User: The target is a bacterial DUF4440 domain-containing protein.

Target sequence: MTNESIREFFLRYEQFFMQSLDGDVDVDEISSLYAQEFIAASPMGTMSGKNDHQFQQALVQGYEQYRQIGTKKMTVRSVKTSPIDELHCVAHVAWTATYATAEKSNIAIDFEVHYLMQELGGKLQIFGWIAGDEQKLLKDYGVIKASD

Starting minibinder: MSEELKKIKEKYEKEDPKNGKFFVFIYFVLHNVFNRSDEQIEKIFRKYGDWLIGNAPYFLPIFLF

Model: Every structure and binding change discussed here is a computational prediction, not a measurement.

User: What do the binder mutations F28K, Y58I and L60V do?

Model: Binder Phe28 rests on target Gln57 and Ala58, while binder Tyr58 and Leu60 only graze the surface. This candidate is predicted to diminish binding, so the start remains the reference, the best design so far. The pose shifts, and the new Ile58 and Val60 make closer contact, but Lys28 hardly touches and binder Asn32 loses its hydrogen bond to target Gln54. Those losses may outweigh the gains.

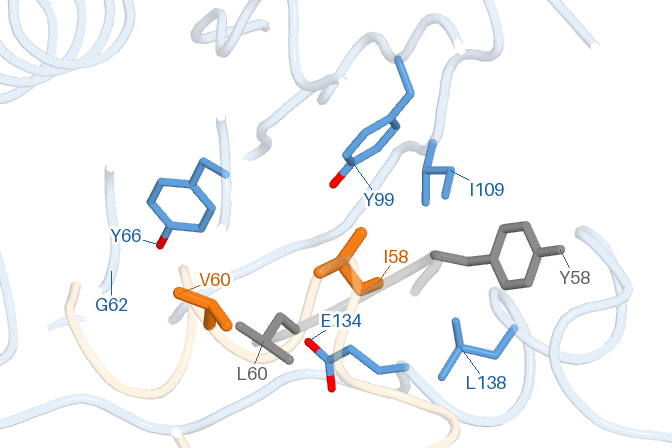
Y58I and L60V near target Tyr66, Tyr99 and Leu138, with the old binder overlaid on the new pose, old side chains gray, new ones orange and target residues blue. Dashes in these pictures mark polar contacts in a single prediction; some don't hold up in repeat predictions, and the text doesn't count them.

User: What about F34M, L60V and F65R?

Model: Binder Phe34 covers target Phe38, Ala40, Met47, Ser48 and Trp129. The binder's Leu60 touches lightly, and its Phe65 meets target Phe55 and Leu59. The trio is predicted to diminish binding sharply. No reliable pose emerges, so contacts cannot explain the result.

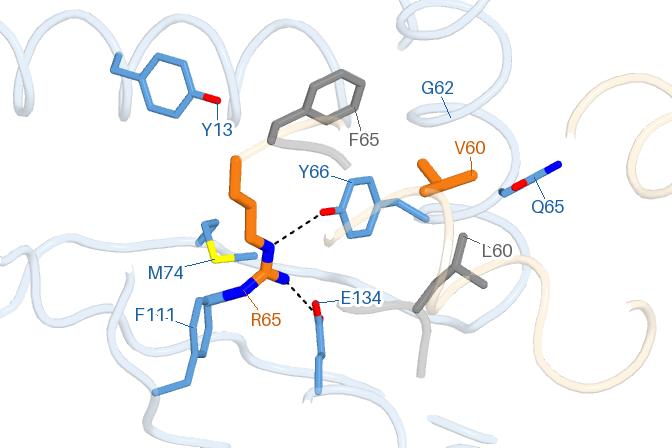
F65R and L60V with target Tyr13, Tyr66 and Phe111.

User: And F28Y, P61G and I62K?

Model: Binder Phe28 lies on target Gln57 and Ala58, and binder Pro61 and Ile62 on target Glu134. These mutations are predicted to diminish binding. The new Tyr28 hydrogen-bonds to target Gln54, and binder Lys62 forms a salt bridge with target Glu134, but binder Trp51 leaves target Ile144. The added polar contacts may not repay the cost of shedding water.

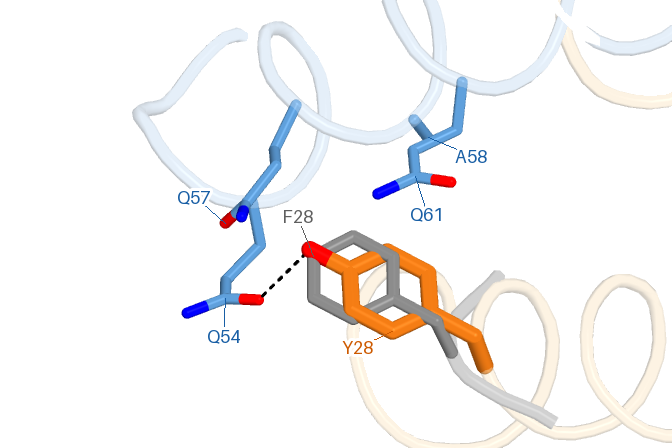
F28Y beside target Gln54, Gln57 and Ala58.

User: How do R36Q and F65G fare?

Model: Arg36, in a binder loop, touches target Met47, and the binder's terminal Phe65 contacts target Phe55 and Leu59. The pair is predicted to boost binding, and both carry forward into the new reference. Binder Gln36 keeps the same partner. The pose shifts, allowing backbone hydrogen bonds from binder Gly65 to target Tyr13 and Tyr115, and from binder Pro61 and Ile62 to target Trp129. Removing the ring plausibly lets the tail settle, though neither mutation is tested alone.

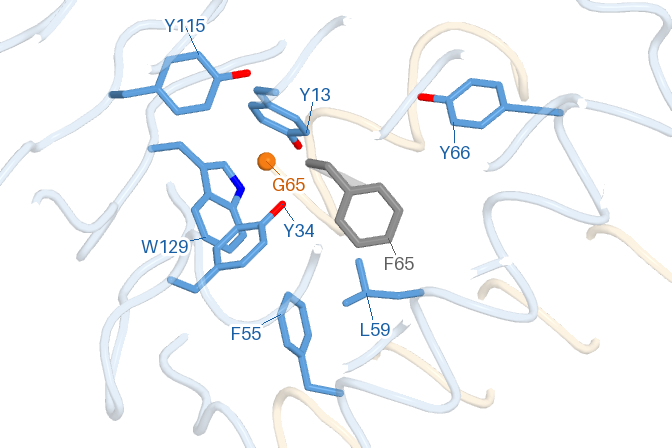
F65G among target Tyr13, Phe55, Tyr115 and Trp129.

User: What happens with V29A, F34E and L64Y?

Model: Binder Val29 brushes target Ala58, and binder Phe34 covers the patch around target Phe38. Binder Leu64 touches target Ala58 and Leu59, its backbone bonding to target Tyr34. This set is predicted to diminish binding greatly, leaving no dependable pose. A charge on Phe34's largely nonpolar patch is one possible cause.

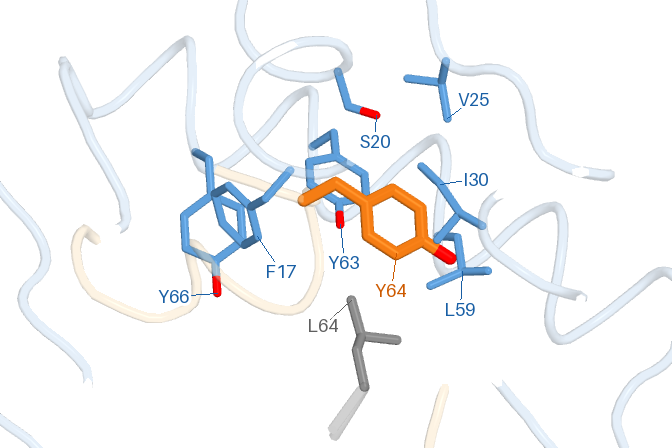
L64Y, overlaid on the earlier pose, near target Phe17, Leu59 and Tyr63.

User: And F25I with L60Y?

Model: Binder Phe25 lies along a target helix at Gln61, Gly62 and Gln65, and binder Leu60 meets target Gly62 and Tyr66. Together they are predicted to diminish binding steeply. The new Ile25 no longer reaches target Gly62, and binder Pro61 loses target Phe111 and Trp129, although binder Tyr60 gains a backbone bond. A flat ring may cover the glycine surface better than a branched chain.

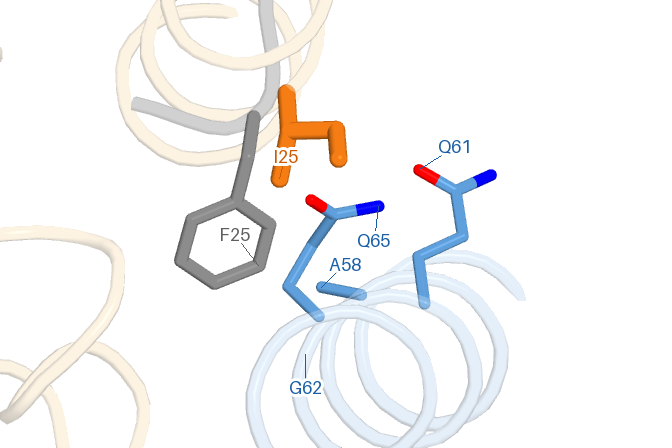
F25I against target Gln61, Gly62 and Gln65.

User: What do N35L and G65V do?

Model: Binder loop residue Asn35 skims target Ser48, while binder Gly65 bonds to target Tyr13 and Tyr115. The candidate is predicted to diminish binding severely. The new Leu35 finds no stable partner, and Val65 trades both hydrogen bonds for contact with target Phe111. A side chain here probably displaces the terminus.

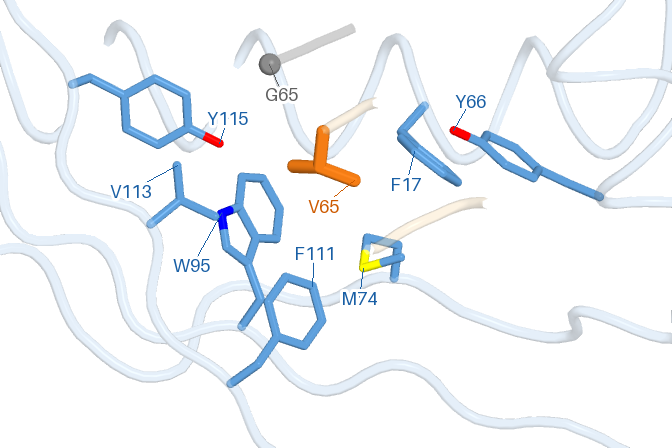
G65V near target Phe111, Val113 and Tyr115.

User: How about F28N and Q40E?

Model: Binder Phe28 spans target Gln57, Ala58 and Gln61, whereas Gln40, in binder helix 3, has no lasting contact. The change is predicted to diminish binding. The new Glu40 stays unengaged, Asn28 merely grazes target Gln61, and binder Asn32 and Pro61 lose hydrogen bonds. Asparagine seems too small and polar to replace the ring.

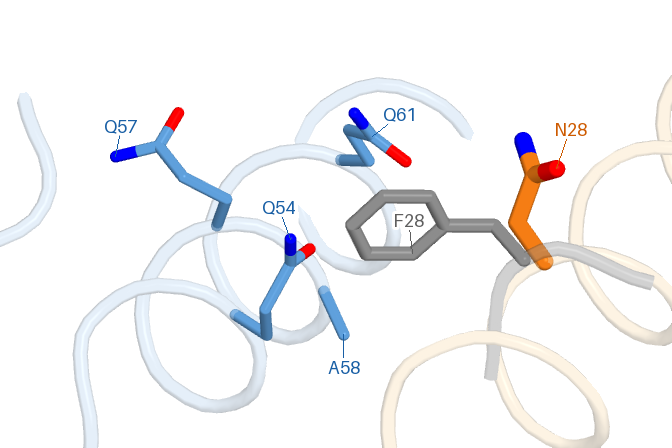
F28N beside target Gln57, Ala58 and Gln61.

User: And F22L with H31K?

Model: In binder helix 2, His31 makes no steady contact, while Phe22 touches target Gln65 and Ile69. This pair is predicted to diminish binding. The new Lys31 remains free, and Leu22 retains only target Gln65. Leucine's shorter reach may contribute, alongside hydrogen bonds lost elsewhere.

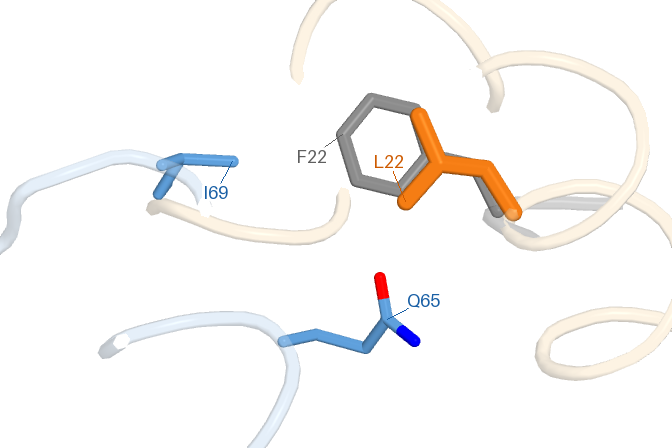
F22L with target Gln65 and Ile69.

User: What comes of K21F and P61G?

Model: Binder Lys21 brushes target Gln65 and Gln68. Binder Pro61 sits against target Phe111 and bonds through its backbone to target Trp129. The mutations are predicted to diminish binding substantially. The new Phe21 stays peripheral, while Gly61 exchanges both contacts for a backbone bond to target Tyr66. Losing nonpolar bulk there is a likely cost.

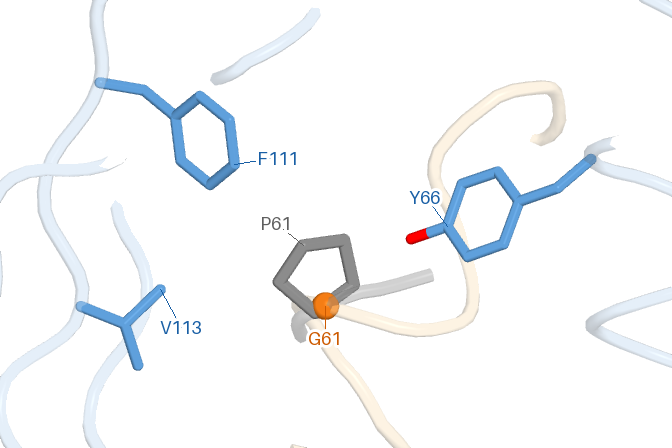
P61G near target Tyr66, Phe111 and Val113.

User: What about F28Y, F34T and L64Y?

Model: Binder Phe28 and Leu64 both touch the helix around target Ala58, and binder Phe34 lies across target strands bearing Phe38 and Met47. This combination is predicted to diminish binding drastically. Without a trustworthy pose the cause is uncertain, though Phe34 is again among the residues replaced.

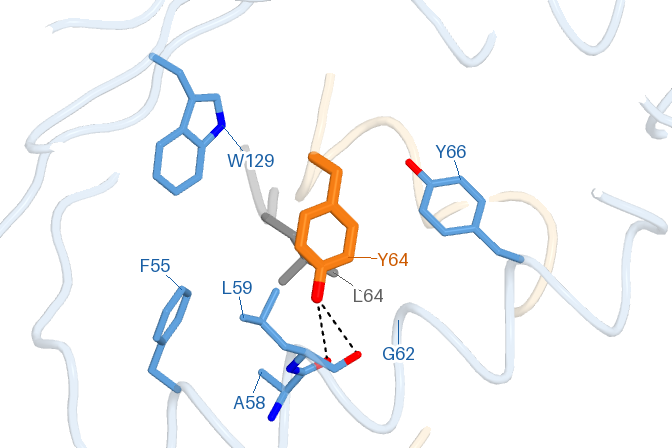
L64Y among target Phe55, Ala58 and Leu59.

User: And L52I with F63E?

Model: Binder Leu52 and Phe63 both press on Met44 in a target loop. Replacing them is predicted to diminish binding heavily. The new Ile52 and Glu63 scarcely reach it, and binder Pro61 loses target Phe111 and Trp129. The methionine probably prefers close nonpolar cover to a carboxylate.

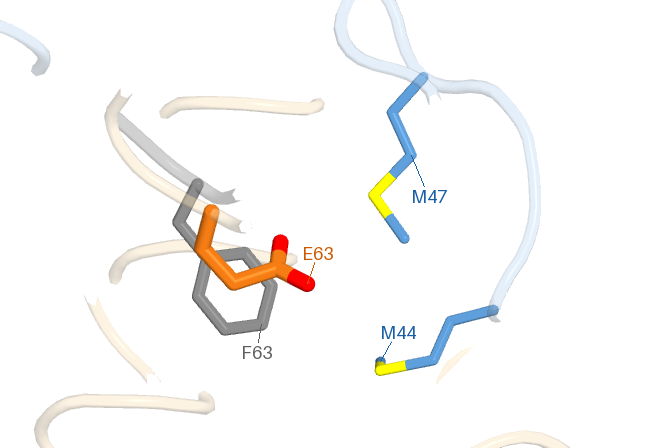
F63E beside target Met44 and Met47.

User: How do F22L and F25Q fare?

Model: The two binder rings cover target Gln61, Gly62, Gln65 and Ile69 between them. The candidate is predicted to diminish binding sharply. The new Gln25 hydrogen-bonds to target Gln65, which binder Leu22 only skims. That bond apparently cannot replace broad aromatic contact.

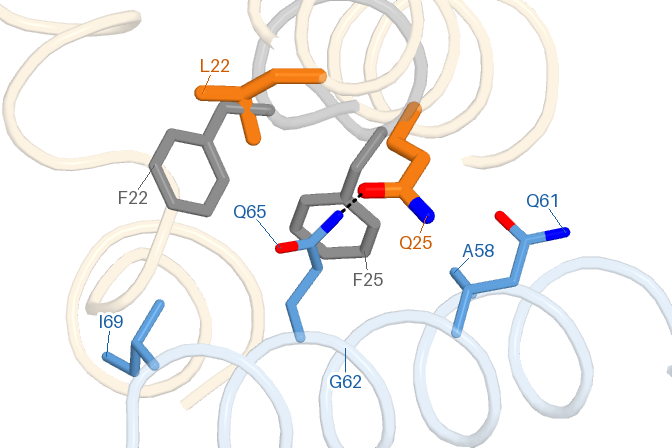
F25Q and F22L along target Gln61, Gly62, Gln65 and Ile69.

User: What do F28Y, F34D and F63V do?

Model: Binder Phe28, Phe34 and Phe63 sit at target Ala58, Phe38 and Met44, respectively. This set is predicted to diminish binding greatly. No convincing pose results, so a penalty for burying aspartate is only a guess.

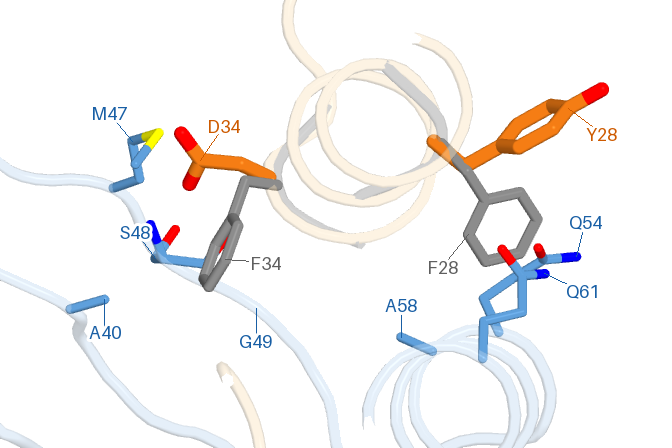
F34D and F28Y, overlaid on the earlier pose, near target Ala40, Met47 and Ala58.

User: And K21Q, I62V and L64A?

Model: Binder Lys21 grazes target Gln65 and Gln68. Binder Ile62 touches target Ala131 and Gly132, and binder Leu64 target Ala58 and Leu59, their backbones bonding to target Trp129 and Tyr34. The trio is predicted to diminish binding severely. The new Gln21 stays marginal, Val62 loses its bond, and Ala64 bonds to target Tyr13 instead. Trimming two nearby side chains together may unseat the tail.

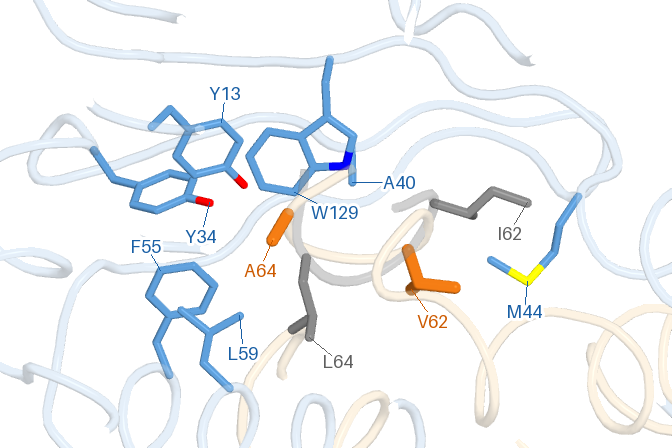
L64A and I62V with target Tyr13, Tyr34, Leu59 and Trp129.

User: What about N32L and F34L?

Model: Binder Asn32 hydrogen-bonds to target Gln54, and binder Phe34 covers target Phe38, Ala40 and Met47 through Gly49. The pair is predicted to diminish binding steeply, with no reliable pose. Being nonpolar may not suffice at binder position 34, although N32L could share the blame.

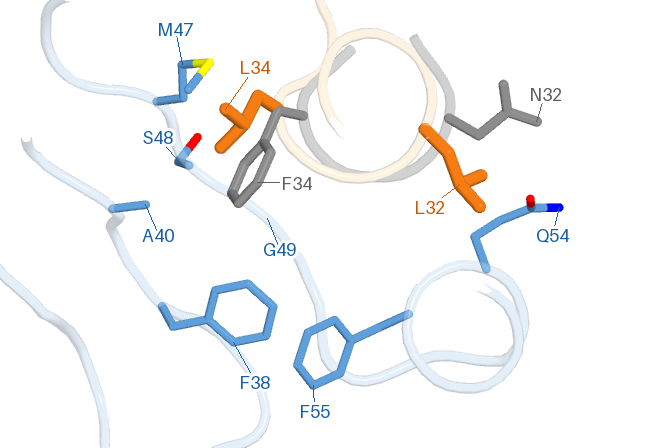
F34L and N32L, overlaid on the earlier pose, near target Phe38, Met47 and Gln54.

User: What happens with F28N and W51E?

Model: Binder Phe28 contacts target Gln57, Ala58 and Gln61, and binder Trp51 bridges target Met44, Glu134 and Leu138. These mutations are predicted to diminish binding. The new Asn28 disengages, and Glu51 rests only on target Gln135. Smaller polar groups probably leave the surfaces under both rings uncovered.

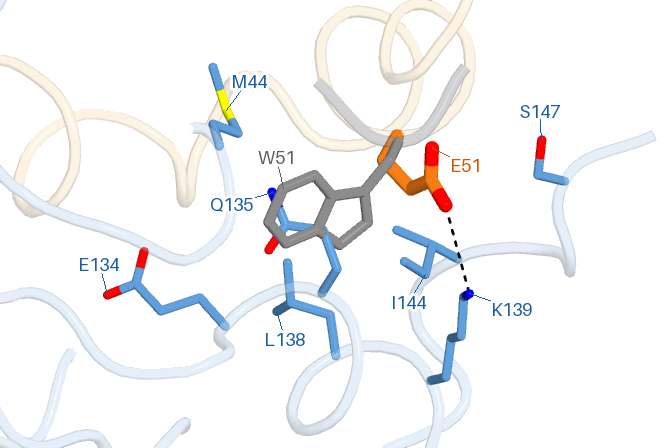
W51E near target Met44, Glu134, Gln135 and Leu138.

User: And N55L, P61F and I62V?

Model: Binder loop residue Asn55 hardly reaches target Val143. Binder Pro61 touches target Phe111, binder Ile62 touches target Ala131 and Gly132, and both bond to target Trp129. This candidate is predicted to boost binding and becomes the reference. The new Leu55 meets target Leu137, Leu138 and Tyr141, while binder Phe61 nestles among target Phe17, Tyr66, Met74, Trp95, Phe111 and Val113. Binder Val62 keeps isoleucine's contacts. Filling the hydrophobic pocket likely helps, though no mutation is isolated.

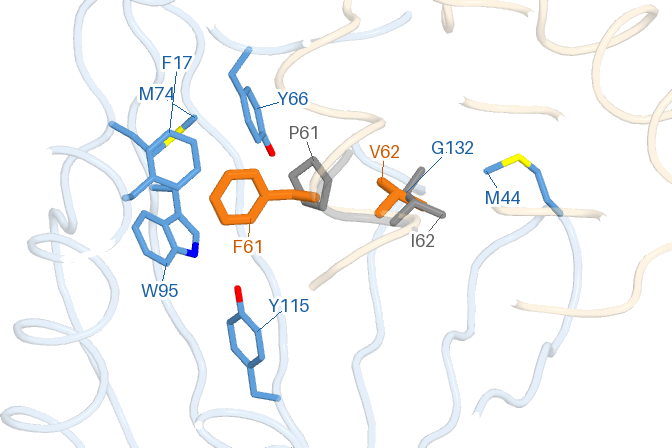
P61F and I62V with target Phe17, Tyr66, Trp95 and Gly132.

User: Which design is best overall?

Model: That one. It carries R36Q, N55L, P61F, I62V and F65G, a combination predicted to boost binding greatly over the start, with a confidently modelled interface.

Its sequence: MSEELKKIKEKYEKEDPKNGKFFVFIYFVLHNVFNQSDEQIEKIFRKYGDWLIGLAPYFLFVFLG

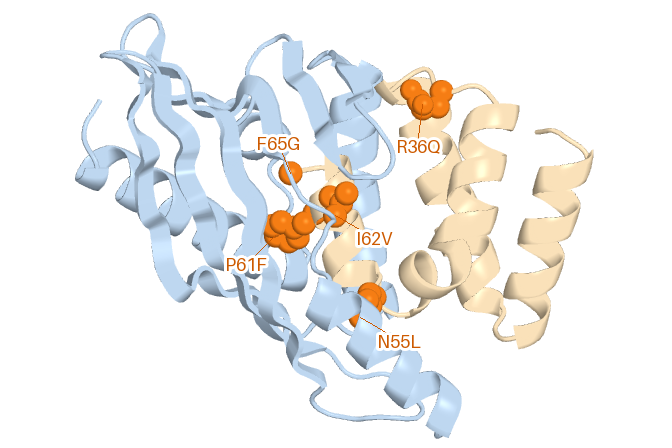
The whole final complex, with the target pale blue, the binder pale orange and side chains that differ from the start as orange spheres.

User: What does this target want from a binder?

Model: The predictions favor broad nonpolar contact plus a tail held by backbone hydrogen bonds, though grouped mutations make each position's preference an inference.

On binder helix 2, they favor phenylalanine at 25 and 28, against the target helix around Ala58 and Gly62, and at 34, over target Phe38, Ala40 and Met47. Every candidate replacing Phe34 lacks a reliable pose. Further along, binder Trp51 and Leu55 cover target Leu138 and Tyr141, binder Phe63 covers target Met44, and a large aromatic at binder position 61 suits the pocket around target Trp95 and Phe111.

In the tail, they favor valine or isoleucine at 62, leucine at 64 and glycine at 65, presenting backbone to target Trp129, Tyr34, Tyr13 and Tyr115.

They disfavor a side chain at the terminus, glycine at 61, and smaller or charged replacements for the rings on these patches, even when the exchange adds a hydrogen bond.